Engineer: How does an antibody grip a small protein whose surface mixes charged side chains, greasy ones and exposed backbone? Our target is translation initiation factor IF-1 from Verrucomicrobiota.

Its sequence: MRGVTENFALDARLTAVLNNTAFRAELANGHAFTAFAGRDDEPRAAGLVPGARVRVEMSPYDMSRGRILFEEKAKT

The starting Fv: VH: EVQLLESGPELVRLGASVKVSCKASGYTSTDNNMYWVKQSHGKSLEWIGYIDPEDGFTSYNQKFKGKATLTVDKSSSTAFMHLNSLTSEDSAVYYCARFLLGSRSNLQEDYWGQGTSVTVSS VL: DIVMTQAAPSVPVTPGESVSISCRSSKSLTTFFGLTFLYWFLQRPGQSPQLLIYRASNRYSGVPDRFSGSGSGTAFTLRISKVEAEDVGVYYCMQLLEEPLTFGGGTKLDVK

Predicted structure:
């Protein structure tokens, strides 16, 4: 198996707002990183504040940042 | 609709512990964090921390690490705050509260328990 | 930690008059894109706090339009026009920009 290390999704908490699409966040183990939203998700990210629960996509090659996953945006 | 009902007043001795409860009704307790806030008599409000009622994730104000422990019982929709090694500085009213955190369009919810008075005596 | 300062611990007011309550923060609560993470609460005597204003200038549901919030950066104002007897209580500002969440010391509205 080549060293394919897939991105993985983790639960995180936002601890500070940096701007409309970027936030300080922590994993359950206390690891701090920058969570960010993609351009298409800016409206959904703009109201997030400290304490918000988010899932983030992270690369094992760069645990200093993670992309917020806005899954389940459409519930029927 | 949402109601937060806290446990009754507590009179406790120096060095003892106390556990304050906060029972939520009207919504599932898993939809938002439960915040805890301290109000010393004649003084401002202090954020203690919050707990995610779904998975028990906690965040604490550094000032209260080691003093306060937050837990939940999902089956009873009840959050708890445990205060250890009580001193006179711990005498206060303690609130549980739920906010929607800066929702995408507006802040829709703002719910507070009635407050629990804790008095520490020698 | 962000320090929130309400310099006036009490403000006297006569019913029907307008009043302003000030709050300052030790750090800008305004992001680069103009969002401001400042909140105002009222605690009436014997009651729990209740939200009045979110994100500096937006009235929470059910809050009368005589309440208005303004300011950005590090300086904020809650204005109450035509004060009524029911407006008595302590007004707190709070920041929700970063943990730990912090409150101002409160300003008591003393209705004469």
């Amino acid at each position: 198996m080549r060293g394919v290390t897939e991105n993985f999704a983790l639960d995180a908490r936002l601890t500070a707002v940096l701007n409309n699409t970027a936030f300080r966040a922590e994993l359950a183990n206390g690891h701090a990183f920058t969570a960010f939203a993609g351009r298409d998700d800016e409206p959904r990210a703009a109201g997030l504040v400290p304490g918000a629960r988010v899932r983030v996509e992270m690369s094992p090659y760069d645990m200093s940042r993670g992309r917020i996953l806005f899954e389940e945006k459409a519930k029927t | 609709e949402v109601q937060l009902l806290e446990s009754g007043p507590e009179l406790v001795r120096l060095g003892a512990s106390v556990k304050v409860s906060c029972k939520a009704s009207g919504y599932t307790s898993t939809d938002n964090n439960m915040y805890w806030v301290k109000q010393s008599h004649g003084k401002s409000l202090e954020w203690i921390g919050y707990i995610d009622p779904e998975d028990g994730f906690t965040s604490y104000n550094q000032k209260f690490k080691g003093k306060a422990t937050l837990t939940v019982d999902k089956s009873s929709s009840t959050a708890f705050m445990h205060l250890n090694s009580l001193t006179s500085e711990d005498s206060a009213v303690y609130y549980c509260a739920r906010f929607l955190l800066g929702s995408r369009s507006n802040l829709q919810e703002d719910y507070w328990g009635q407050g629990t008075s804790v008095t520490v005596s020698s | 930690d962000i320090v929130m300062t309400q310099a006036a611990p009490s403000v006297p007011v006569t019913p029907g008059e307008s009043v302003s309550i000030s709050c300052r923060s030790s750090k800008s609560l305004t992001t680069f894109f103009g969002l401001t993470f400042l909140y105002w609460f009222l605690q009436r005597p014997g009651q729990s706090p209740q939200l009045l204003i979110y994100r500096a200038s937006n009235r929470y549901s059910g809050v009368p339009d005589r309440f208005s919030g303004s300011g950005s950066g590090t300086a904020f104002t809650l204005r109450i026009s035509k004060v009524e007897a029911e407006d008595v209580g302590v007004y707190y500002c709070m920041q929700l920009l970063e943990e730990p969440l912090t409150f101002g010391g409160g300003t008591k509205l003393d209705v004469k």

Analyst: Every structure and outcome here is predicted, and none is measured. HC and LC mark the antibody's heavy and light chains, each numbered sequentially.

Engineer: Does HC Phe57 to Tyr, in CDR-H2, send predicted binding up, down or nowhere?

Analyst: Up, so this becomes the current lead. The starting design cannot be placed reliably on the target, whereas this variant settles with HC Tyr57 against target Arg13. The added hydroxyl may suit that polar neighbourhood.

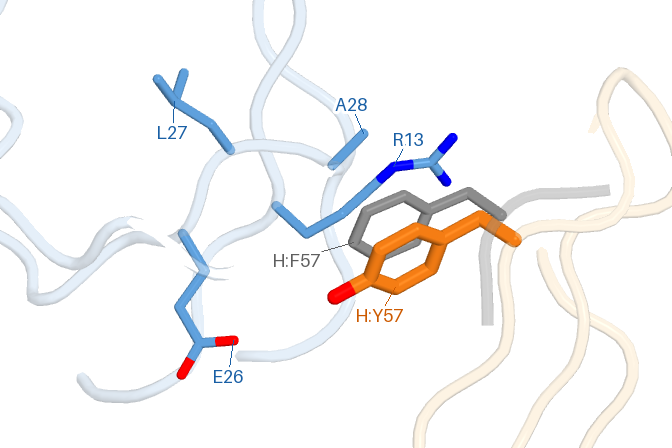
HC Phe57 to Tyr, with the old side chain gray, the new one orange, and target Arg13, Glu26 and Ala28 blue. In every panel, a dashed line is a polar contact in that particular model; the text counts only contacts that most of the models share.

Engineer: With HC Asn33 to Tyr, HC Tyr57 to Leu and LC Leu35 to Ile, would modelled binding strengthen?

Analyst: No, it would weaken greatly, leaving no dependable pose. In the lead, HC Asn33 hydrogen-bonds to the target's Gly51 backbone, HC Tyr57 meets its Arg13, and LC Leu35 touches its Asn20 and Ala46. Any of the three substitutions could be responsible.

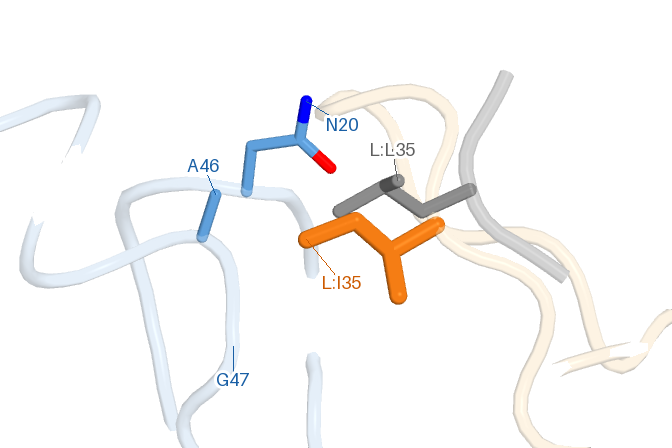
LC Leu35 to Ile, laid onto the earlier design's pose, beside target Asn20, Ala46 and Gly47.

Engineer: LC Phe37 to Tyr with LC Leu97 to Met: stronger or weaker?

Analyst: Stronger, by prediction, and both carry forward. The CDR-L1 ring still rests on target Val17 and Val49, and the CDR-L3 position keeps its packing and backbone hydrogen bond with Val17. The salt bridge from HC Asp52 to target Arg53 disappears, as does LC Arg55's hydrogen bond to the target's Gly47 backbone, so the contacts leave the gain unexplained.

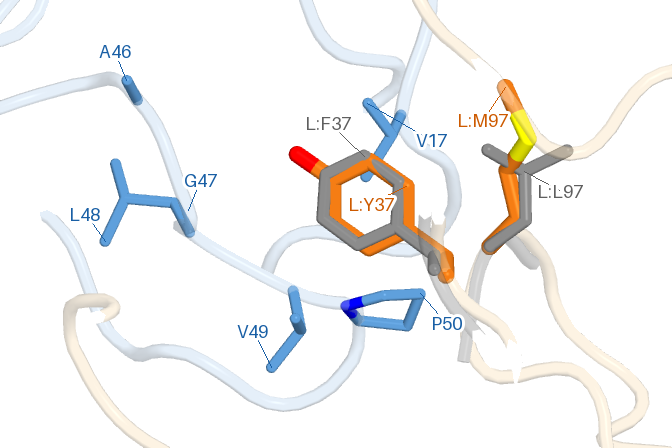
LC Phe37 to Tyr and LC Leu97 to Met, with target Val17 and Val49.

Engineer: Up, down or flat for LC Tyr37 to Ser with LC Glu99 to Gln?

Analyst: Predicted binding goes far down, and placement becomes uncertain. Serine is probably too small to cover target Val17 and Val49. LC Glu99 pairs with target Thr15 through its backbone, which glutamine could also do, but the effects aren't separated.

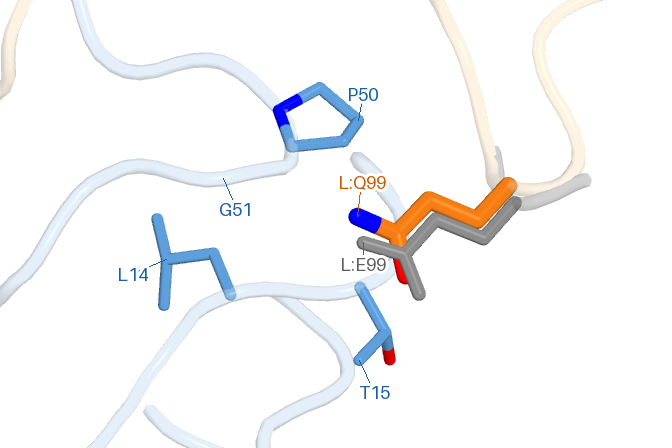
LC Glu99 to Gln, with target Thr15 and Pro50.

Engineer: Would LC Tyr37 to Ser with LC Tyr39 to Phe be expected to bind more tightly?

Analyst: No, much more weakly, again without a reliable pose. LC Tyr39 only grazes target Val49 in the lead, so suspicion falls on losing the LC Tyr37 ring.

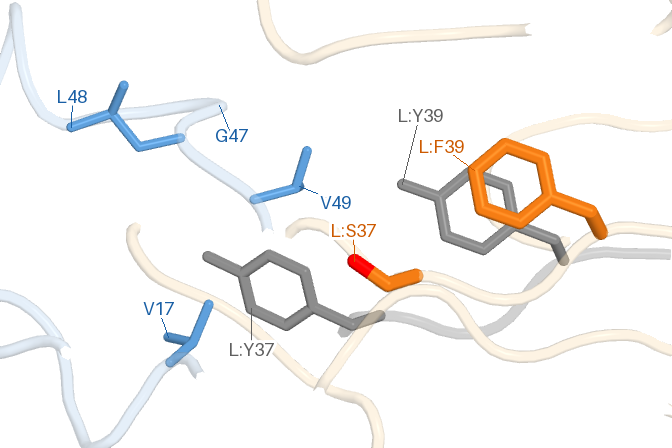
LC Tyr37 to Ser and LC Tyr39 to Phe, with target Val17 and Val49.

Engineer: Is the prediction stronger or weaker for LC Thr31 to His with LC Leu96 to Pro?

Analyst: Far weaker. Histidine trades threonine's hydrogen bond to target Asn20 for bonds to the target's Val17 and Leu18 backbone. Proline keeps target Val49 but loses Pro50, and HC contacts around target Arg53 rearrange. Proline may strain CDR-L3, though either substitution could be at fault.

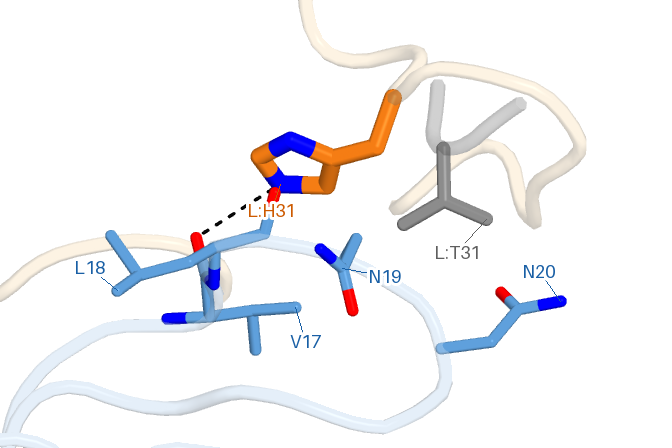
LC Thr31 to His, with target Val17, Leu18, Asn19 and Asn20.

Engineer: Which way does LC Tyr37 to Met alone move computed binding?

Analyst: Sharply down, with no trustworthy pose. Methionine is hydrophobic but flexible, which suggests that target Val17 and Val49 prefer a broad, rigid ring.

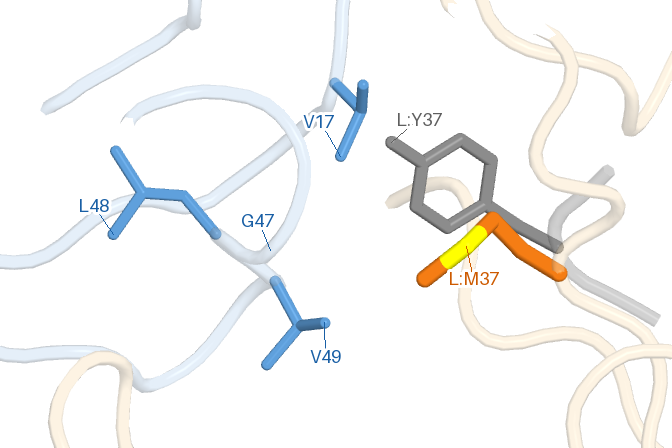
LC Tyr37 to Met, with target Val17 and Val49.

Engineer: Would HC Glu54 to Trp with HC Gly102 to Tyr strengthen predicted binding?

Analyst: Yes, and both join the current lead. Tryptophan lies against target Arg53, which glutamate only brushes. In CDR-H3, tyrosine reaches target Leu48, where glycine has no lasting contact. HC Asp52 replaces HC Asp55 in bridging to Arg53 and stops packing against target Arg13, while HC Tyr57 gains target Ala28. Either ring may help by burying more surface.

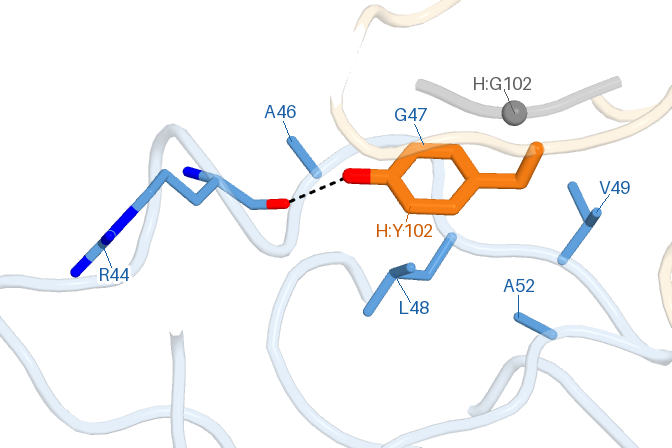
HC Gly102 to Tyr, with target Arg44, Leu48 and Val49.

Engineer: Stronger or weaker with HC Asp52 to Trp?

Analyst: Much weaker in the prediction, with no settled pose. This CDR-H2 aspartate forms salt bridges with target Arg13 and Arg53. Tryptophan removes the charge and probably crowds the site.

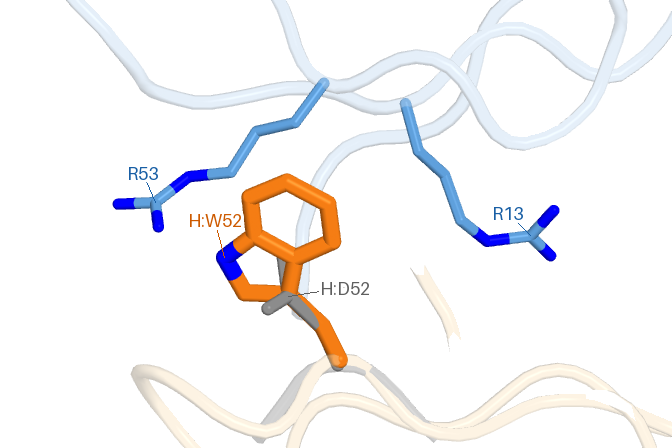
HC Asp52 to Trp, with target Arg13 and Arg53.

Engineer: Take HC Asn32 to His, HC Arg104 to Tyr and LC Phe33 to Asp. Up, down or flat?

Analyst: Modelled binding goes up, and all three are kept. HC Arg104 only skims target Glu71, whereas tyrosine rests on target Arg44, perhaps helped by shedding a positive charge. LC Asp33 keeps phenylalanine's contact with target Asn20 and adds a hydrogen bond to its backbone, despite sitting near the like-charged target Glu42. LC Glu99 gains target Pro50. HC position 32 makes no steady contact either way, and no single substitution can take the credit.

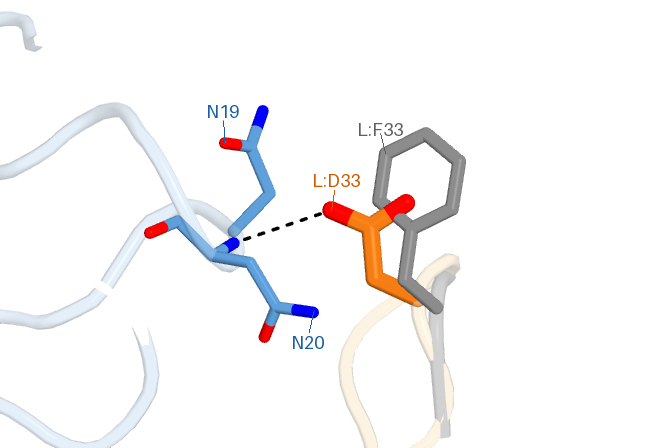
LC Phe33 to Asp, with target Asn19 and Asn20.

Engineer: Would HC Tyr57 to Gly improve predicted affinity?

Analyst: No, it would weaken. Glycine loses target Ala28 and hardly reaches Arg13, so the ring appears to supply useful packing.

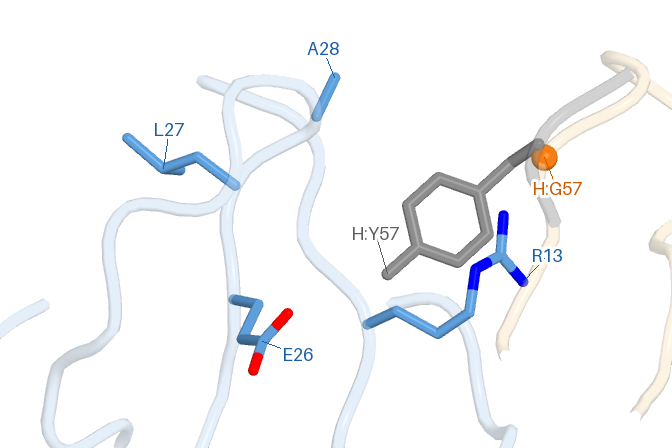
HC Tyr57 to Gly, with target Arg13 and Ala28.

Engineer: HC Tyr57 to Val, LC Tyr37 to Leu and LC Leu96 to Lys: stronger or weaker?

Analyst: Far weaker, as computed. Valine only grazes target Arg13 and Ala28, leucine holds target Val17 but loses Val49, and lysine scarcely meets that same Val49. LC Leu35 also leaves target Asn20. Thinner packing plausibly outweighs new HC contacts with target Arg13 and Gly51.

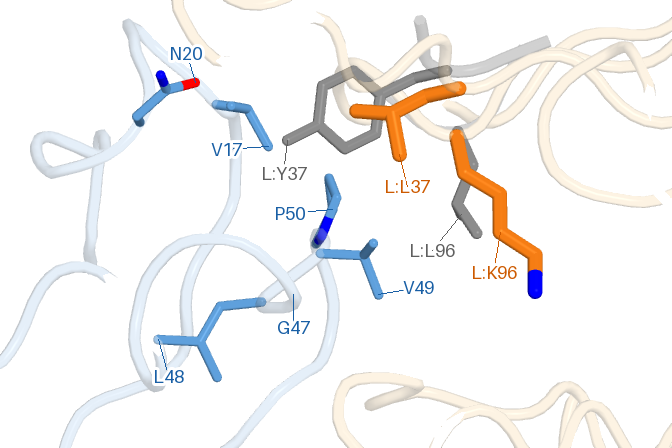
LC Tyr37 to Leu and LC Leu96 to Lys, with target Val17, Val49 and Pro50.

Engineer: Where does HC Tyr50 to Leu take expected binding?

Analyst: Steeply down. This CDR-H2 tyrosine lies against target Gly51, which leucine only brushes. Glycine leaves backbone exposed, and a flat ring probably covers it better than a branched side chain.

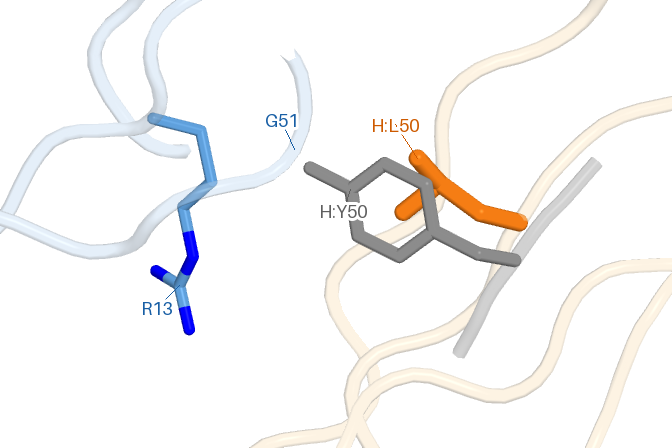
HC Tyr50 to Leu, with target Arg13 and Gly51.

Engineer: Would HC Tyr102 to Gln with LC Glu99 to Leu bind more strongly?

Analyst: No, predicted binding is about the same, and the current lead stays. Glutamine loses target Leu48, while leucine keeps the backbone hydrogen bond to target Thr15 and the packing against Thr15 and Pro50. Both positions may be tolerant, or the effects may cancel.

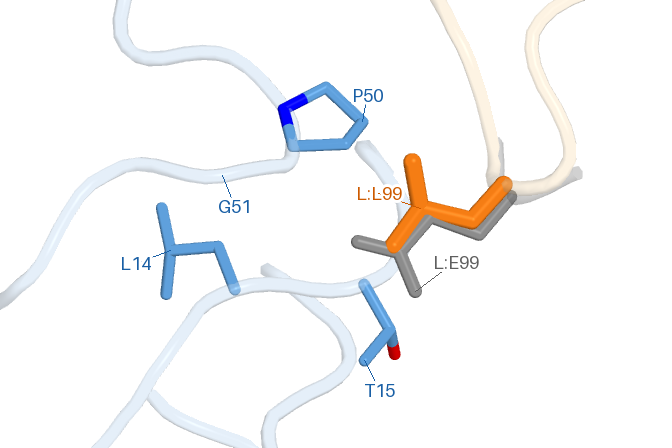
LC Glu99 to Leu, with target Thr15 and Pro50.

Engineer: Is modelled binding stronger or weaker with HC Tyr50 to Ala and HC Asp55 to Tyr?

Analyst: Much weaker. Alanine leaves target Gly51, and the new tyrosine rests on target Arg53 instead of bridging to target Arg13. That arginine also loses its HC Asp52 bridge and HC Tyr57 packing, gaining HC Ser59 and a bridge to LC Glu99. Losing the HC Tyr50 ring could suffice, so the aspartate's share is unclear.

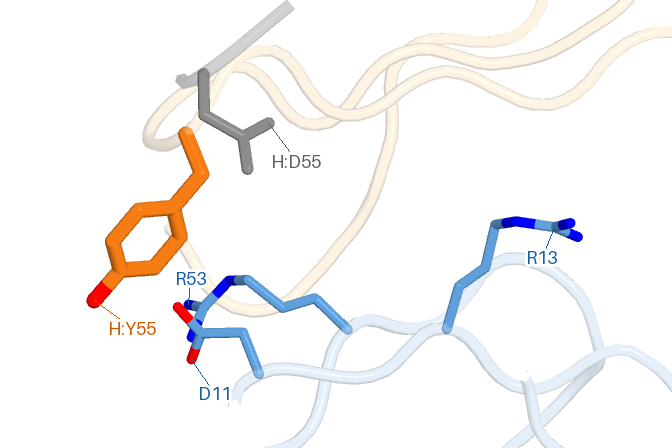
HC Asp55 to Tyr, with target Asp11, Arg13 and Arg53.

Engineer: Which design comes out best overall?

Analyst: This one: VH: EVQLLESGPELVRLGASVKVSCKASGYTSTDHNMYWVKQSHGKSLEWIGYIDPWDGYTSYNQKFKGKATLTVDKSSSTAFMHLNSLTSEDSAVYYCARFLLYSYSNLQEDYWGQGTSVTVSS VL: DIVMTQAAPSVPVTPGESVSISCRSSKSLTTFDGLTYLYWFLQRPGQSPQLLIYRASNRYSGVPDRFSGSGSGTAFTLRISKVEAEDVGVYYCMQLMEEPLTFGGGTKLDVK

It carries HC Asn32 to His, Glu54 to Trp, Phe57 to Tyr, Gly102 to Tyr and Arg104 to Tyr, plus LC Phe33 to Asp, Phe37 to Tyr and Leu97 to Met. Its predicted binding is far better than the start's, with a confidently modelled interface.

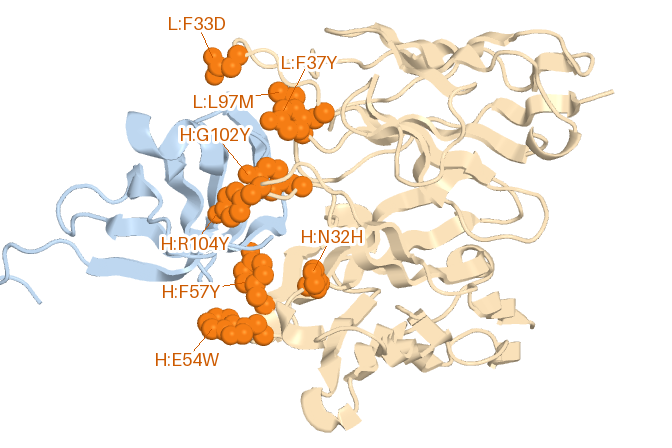
The final complex, with the target pale blue, the binder pale orange and the substituted side chains as orange spheres.

Engineer: So what does this target want from a binder?

Analyst: Around target Arg13 and Arg53, the predictions favor acids flanked by rings: HC Asp52 and Asp55, with HC Tyr57 and Trp54. They also favor aromatic rings at HC position 50, over target Gly51, and LC position 37, over target Val17 and Val49, with hydrophobic LC Leu96 alongside. LC Met97 and Glu99 pair backbone to backbone with target Val17 and Thr15, bonds that can survive a change of side chain.

The clearest cases, each isolated by a single substitution, are HC Tyr50, Asp52 and Tyr57 and LC Tyr37. The predictions argue against trading those rings for small or aliphatic side chains, or putting neutral bulk where the aspartate meets the target's arginines.